# Reading a nanobody's interface with RadA

Our target is the DNA repair protein RadA, from Gammaproteobacteria.

Here is its sequence: MKVTETSADLALVMALLSSFRDRPLPKDVVVFGEVGLAGEIRPVPSGQERLMEAFKHGFKKAIVPAANMPKGGIEGMQIHGVKKLSEAISAFDEL

And here is our starting nanobody, numbered sequentially rather than by an antibody scheme: DVQLVESGGGLVQAGGSLRLSCAASGFTSLYSIMYWGRQAPGKGREWVSGILEIAGYIAYASSVKGRFTISRDNAKNTLYLQMNNLKPEDTALYYCARVEASDERGGITIRYHWGQGTQVTVSS

Every structure, and every gain, loss or tie in binding, is computed rather than measured.

## The CDR loops and the target's helical face

We begin with p.Tyr35Ile and p.Asp103Glu. Judged against the running best, our starting design, this variant's predicted hold on the target is far looser. Beforehand, the binder's Tyr35 rests against target Phe20, and its Asp103 against target Leu12. The edits remove an aromatic ring from CDR1 and lengthen an acid beside a greasy residue. Either could hurt, but with no reliable pose we cannot say which.

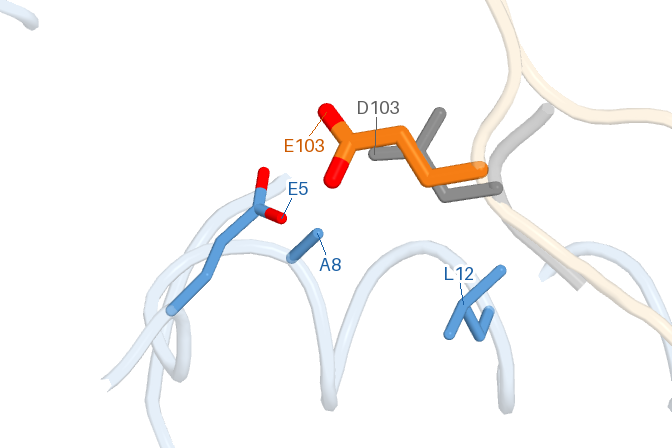
Here is p.Asp103Glu, with the old side chain in gray, the new one in orange, and target Glu5, Ala8 and Leu12 in blue. Each close-up shows one of several predicted models, with close polar atoms joined by dashes; a bond that most other predictions lack is treated as absent in the text.

After p.Val99Ile and p.Thr109Val, both in CDR3, the binder is predicted to hold on about as tightly as the running best does. Its Val99 meets only target Leu16, whereas isoleucine, one carbon larger, also reaches Ser19 and Phe20. Binder position 109 has no steady partner either way. Notice that added contacts need not mean a better candidate. We keep the starting design.

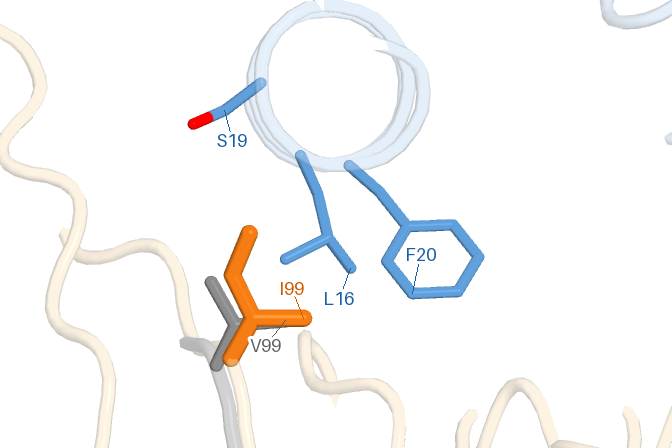
We see p.Val99Ile beside target Leu16, Ser19 and Phe20.

Next the binder is modified through p.Leu52Trp and p.Ile54Leu, and its computed affinity falls steeply. In CDR2, Leu52 originally grazes target Val13, Leu16 and Leu85, while Ile54 leans on target Val35. The candidate cannot be placed with confidence. Perhaps tryptophan is too bulky here, or perhaps leucine's different branching spoils the fit at 54.

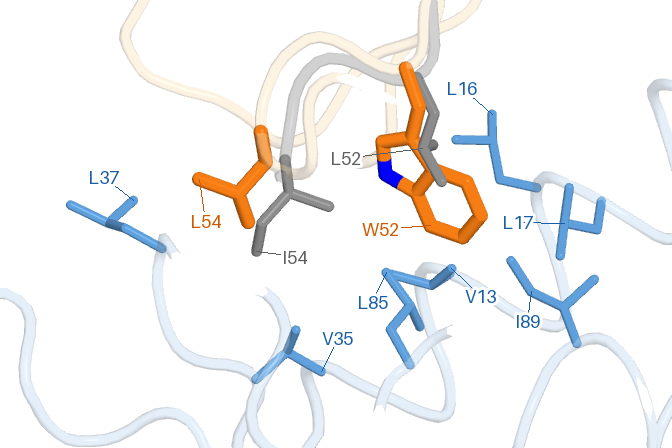
Laid onto the earlier pose, p.Leu52Trp and p.Ile54Leu appear among target Val13, Leu16, Leu17, Val35, Leu37, Leu85 and Ile89.

When introduced into this binder, p.Tyr35Ile and p.Tyr112Asp severely impair predicted binding. We again remove the ring beside target Phe20, and we also lose the CDR3 tyrosine that hydrogen-bonds to the side chain and backbone of target Ser19. Aspartate is probably too short to stand in, though there is no trustworthy structure to check.

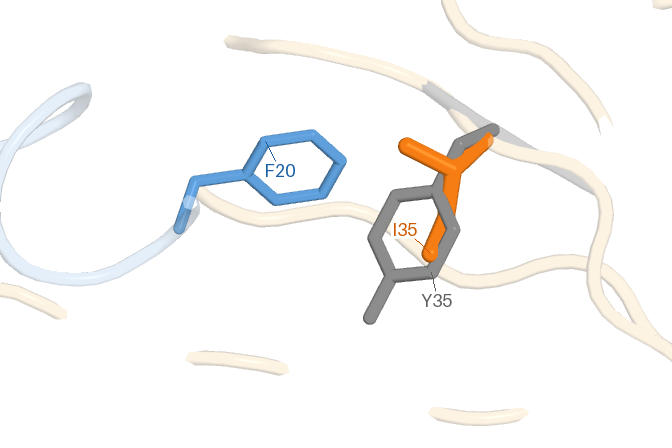
This overlay on the earlier pose shows p.Tyr35Ile with target Phe20.

Now take p.Ser32Thr with p.Ile54Leu. Against the running best, this candidate's modelled hold is looser. The binder's Ser32 only brushes target Leu16, and threonine adds a methyl group there. The new contacts are uncertain. Both candidates carrying Leu54 lose ground, which hints that target Val35 suits isoleucine's shape, but each has a companion edit.

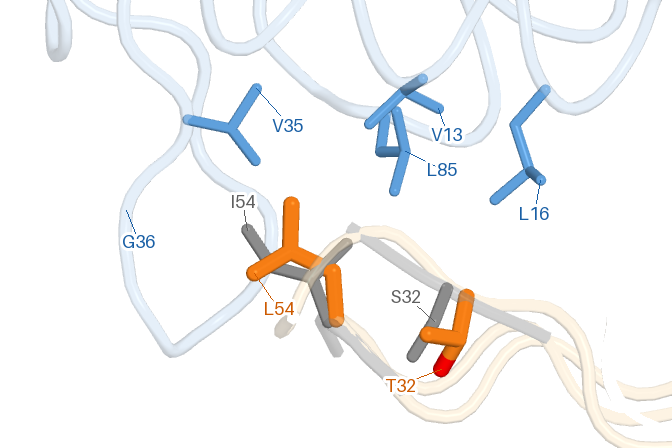
Here p.Ile54Leu and p.Ser32Thr are drawn with target Val13, Leu16, Val35, Gly36 and Leu85.

After p.Ala55Thr and p.Asp103Phe, the binder is expected to hold on far more loosely than the running best does. Its small Ala55 sits just within reach of target Gly39 and Leu85, and its Asp103 lies against target Leu12. Both replacements are larger, so crowding is plausible, but no dependable pose emerges to show it.

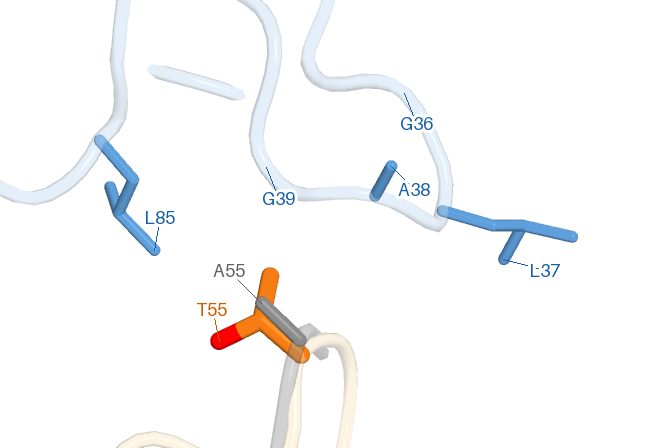
We look at p.Ala55Thr near target Gly36, Leu37, Ala38, Gly39 and Leu85.

## Around target Leu16 and Phe20

We modify the binder through p.Ile33Trp and p.Val99Tyr, and its predicted affinity drops sharply. The binder's Ile33 and Val99 converge on target Leu16, with Ile33 also meeting target Phe20. With large aromatics at both positions, the placement becomes uncertain. A hydrophobic surface still demands a matching shape, and these rings may not fit.

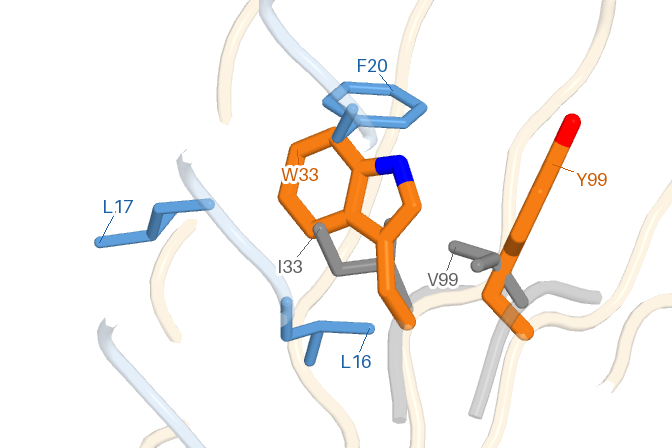
Superposed on the earlier pose, p.Val99Tyr and p.Ile33Trp are shown with target Leu16, Leu17 and Phe20.

Introduced together, p.Tyr35Phe and p.Ala101Tyr impair modelled binding. Here we can inspect the result, and the nanobody sits differently. Its Phe35 keeps target Phe20 and adds Leu16. Its Tyr101 keeps alanine's contact with target Leu12, but exchanges Leu16 for Val3 and Ala8. One reading is that a ring cannot occupy alanine's small space without displacing the binder.

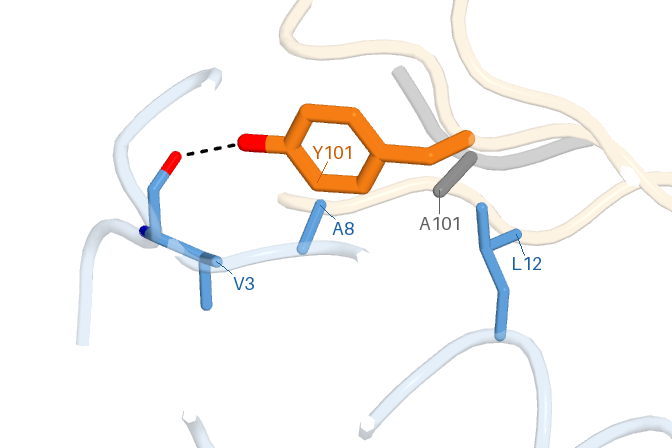
With the old binder laid onto the new pose, we see p.Ala101Tyr and target Val3, Ala8 and Leu12.

What about p.Ala101Ile with p.Tyr112Val? Compared with the running best, the predicted hold is far looser. Isoleucine adds bulk where the binder's alanine nestles against target Leu12 and Leu16, and valine's side chain cannot replace tyrosine's hydrogen bonds to target Ser19. Both are reasonable suspects, and we have no convincing complex to separate them.

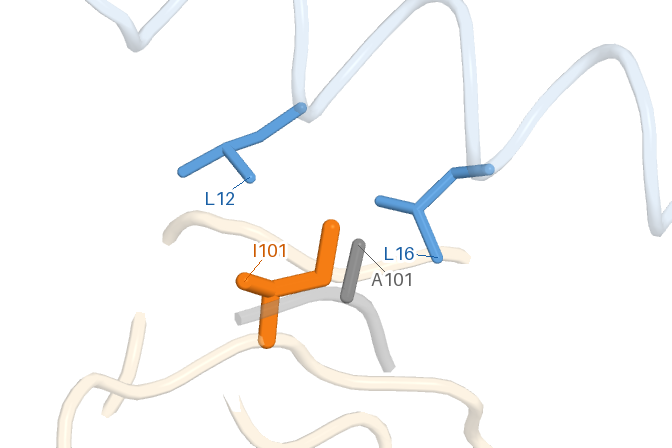
This view shows p.Ala101Ile by target Leu12 and Leu16.

After p.Ser32Phe and p.Tyr35Trp, the modelled binder holds on about as tightly as the running best does. Its Phe32 skims target Leu16 as serine does, while Trp35 loses steady contact, and the pose shifts. Binder Trp47, Ile54 and Val99 let go of target Phe20, Val35 and Leu16 respectively, but binder Leu52 settles against target Leu16, Leu17 and Phe20. Gains and losses seem to cancel, and neither edit is kept.

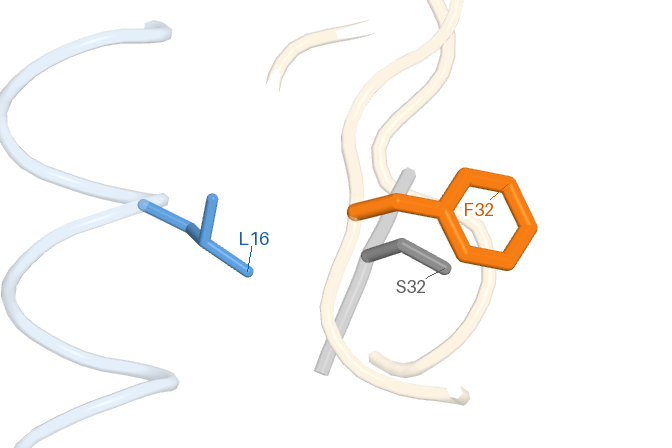
Here is p.Ser32Phe next to target Leu16.

The next edits are p.Ile33Pro and p.Tyr35Leu, and computed affinity falls a long way. Both original CDR1 residues press against target Phe20. Proline constrains the backbone and removes its amide hydrogen, while leucine gives up the flat aromatic face. Either might disrupt this patch, though the new arrangement is unresolved. Our starting design is still the running best.

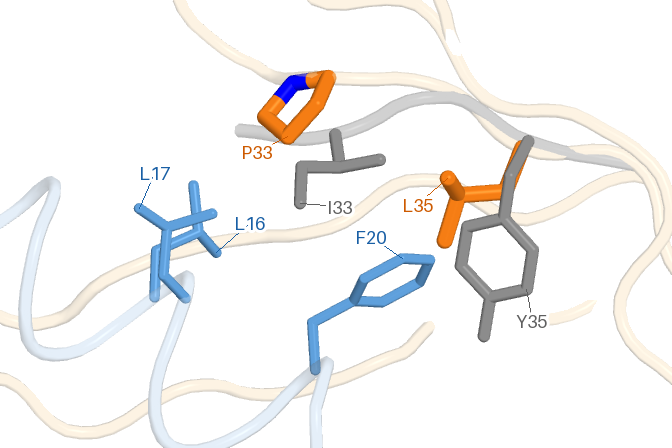
Placed on the earlier pose, p.Ile33Pro and p.Tyr35Leu appear with target Leu16, Leu17 and Phe20.

## CDR3 and the rim of the interface

When introduced into this binder, p.Asp103Leu and p.Gly107Lys improve predicted binding. Where binder Asp103 presses on target Leu12, leucine makes only glancing contact with Val3, Ala8 and Leu12. Binder position 107 has no steady partner before or after, so tighter packing does not explain the gain.

Removing a charge beside nonpolar residues may help. That would fit the earlier candidates if glutamate retains the penalty and phenylalanine is too bulky, but those had companion edits too, and here the lysine could matter. We carry both edits forward as the new running best.

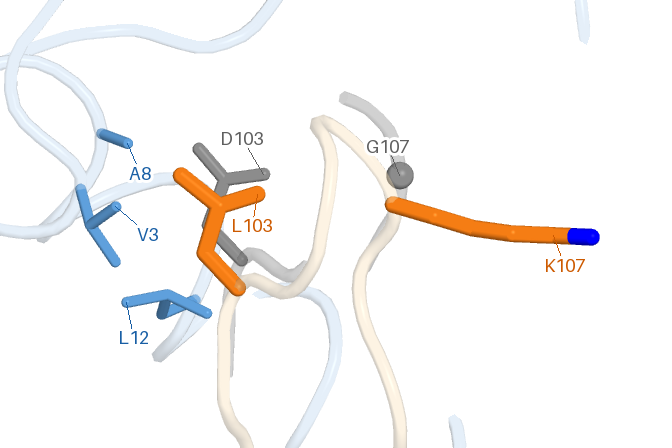
We see p.Asp103Leu and p.Gly107Lys with target Val3, Ala8 and Leu12.

Judged against this new running best, the p.Thr109Val and p.Ile110Leu variant's predicted hold is neither firmer nor looser. Binder position 109 still makes no lasting contact. Binder Ile110 sits against target Ala15 and Ser19, whereas leucine only grazes those residues and Leu16. Elsewhere, binder Tyr57 gives up target Leu85 and Ser86, including a backbone hydrogen bond, and bonds to target Arg21. It looks like an even trade, and we leave these edits behind.

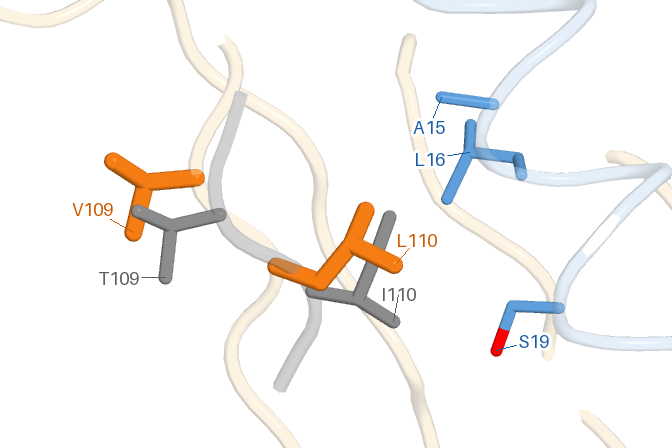
Here p.Ile110Leu and p.Thr109Val appear with target Ala15, Leu16 and Ser19.

After p.Leu30Ile and p.Tyr112His, the binder is predicted to hold on more loosely than the running best does. Its residue 30 loses a faint contact with target Leu37. Its His112 still hydrogen-bonds to target Ser19, but no longer to the backbone there. Histidine's shorter reach may matter, though so may the change in CDR1.

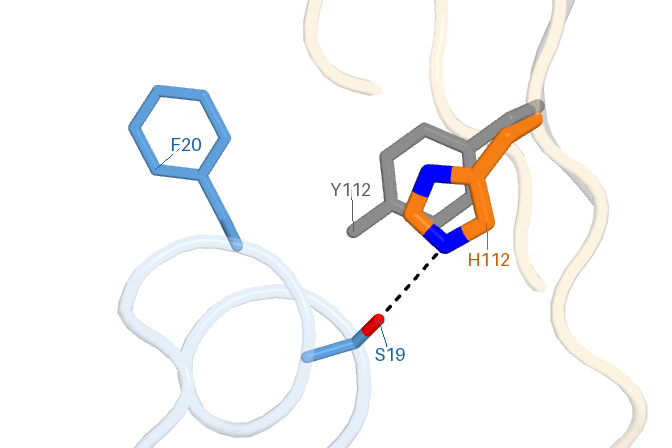
This close-up shows p.Tyr112His with target Ser19 and Phe20.

Now the binder is modified through p.Leu30Tyr and p.Ile33Leu, and its expected affinity falls sharply. Its Tyr30 brushes target Leu37 much as leucine does. Its Leu33 keeps target Phe20 but loses Leu16, and binder Tyr57 loses its hydrogen bond to the backbone of target Ser86. Leucine and isoleucine are the same size, so branching may be what counts at 33, although the paired edit leaves that unproven.

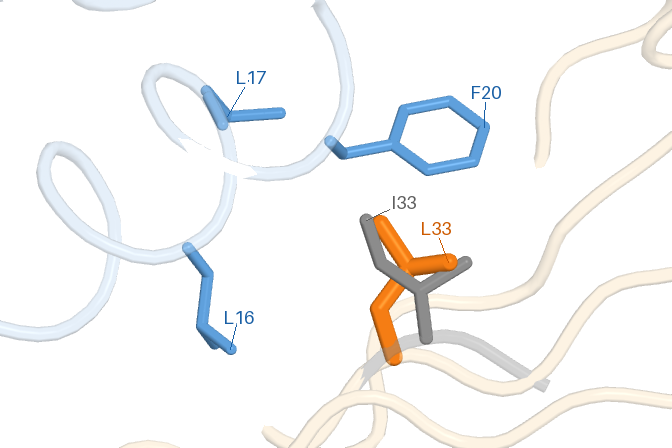
We look at p.Ile33Leu beside target Leu16, Leu17 and Phe20.

Brought into the binder together, p.Val99Ile and p.Ile110Leu improve computed binding. At binder position 99, isoleucine again extends the contact from target Leu16 to Ser19 and Phe20, while Leu110 keeps target Ala15 and releases Ser19. Binder Leu103 picks up target Glu5, and binder Tyr112 loses its backbone hydrogen bond, so that bond appears dispensable.

Remember that each edit gives a tie when paired with p.Thr109Val. They may complement each other around target Ser19, or that earlier partner may mask a benefit. Both join the running best.

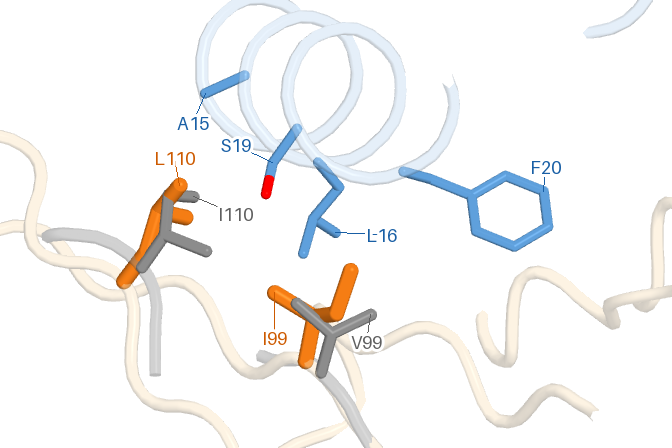
Here p.Val99Ile and p.Ile110Leu are shown with target Ala15, Leu16, Ser19 and Phe20.

Consider p.Thr28Pro in CDR1 with p.Glu53Val in CDR2. Judged against the running best, this variant's predicted hold is firmer. Neither position steadily touches the target before or after, so their own contacts offer no explanation. Binder Leu30, however, now rests against target Leu37. Proline may steady its loop, or removing glutamate's charge may help. We keep both edits.

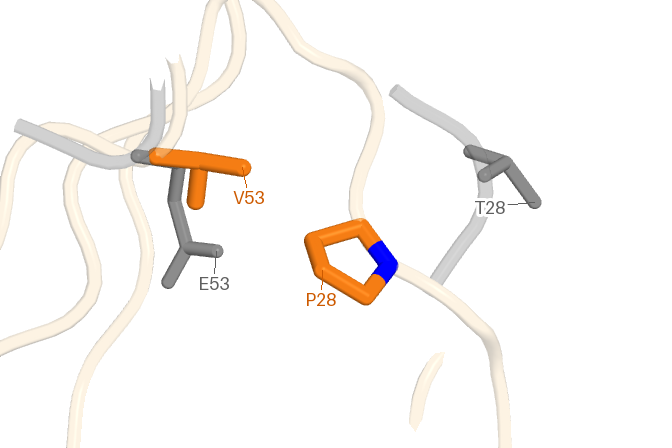
This view shows p.Thr28Pro and p.Glu53Val, with no target residue near enough to draw.

## The whole interface

The best design overall carries p.Thr28Pro, p.Glu53Val, p.Val99Ile, p.Asp103Leu, p.Gly107Lys and p.Ile110Leu. It is predicted to bind far better than the start, and its interface is modelled with confidence.

Here is its sequence: DVQLVESGGGLVQAGGSLRLSCAASGFPSLYSIMYWGRQAPGKGREWVSGILVIAGYIAYASSVKGRFTISRDNAKNTLYLQMNNLKPEDTALYYCARIEASLERGKITLRYHWGQGTQVTVSS

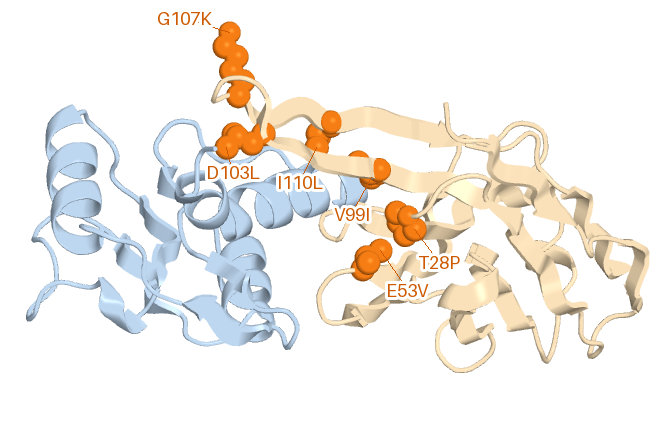
The whole final complex shows the target in pale blue and the binder in pale orange, with side chains that differ from the start as orange spheres.

So what does RadA want from a binder? The predictions favor a closely fitted hydrophobic surface over its helical residues Leu12, Val13, Ala15, Leu16 and Phe20. The binder supplies aliphatic side chains at Ile33, Leu52, Ile99, Ile108 and Leu110, a small one at Ala101, and aromatic rings at Tyr35 and Trp47 beside target Phe20. Its Tyr31 and Tyr112 provide hydrogen bonds to target Asp9 and Ser19 respectively.

Around that core, binder Leu30, Ile54 and Tyr57 cover target Leu37, Val35 and Ile89. The favored design also has leucine in place of an acid at 103, along with Pro28, Val53 and Lys107, which make no steady contact. Because every gain comes from paired edits, none earns the credit alone.

The predictions lean against candidates with aliphatic residues at binder position 35, shorter side chains at 112, added bulk at 101, or replacements for Ile33 and Ile54. Adding large rings yields a tie at best. What they favor is modest reshaping that preserves the fit around target Leu16 and Phe20.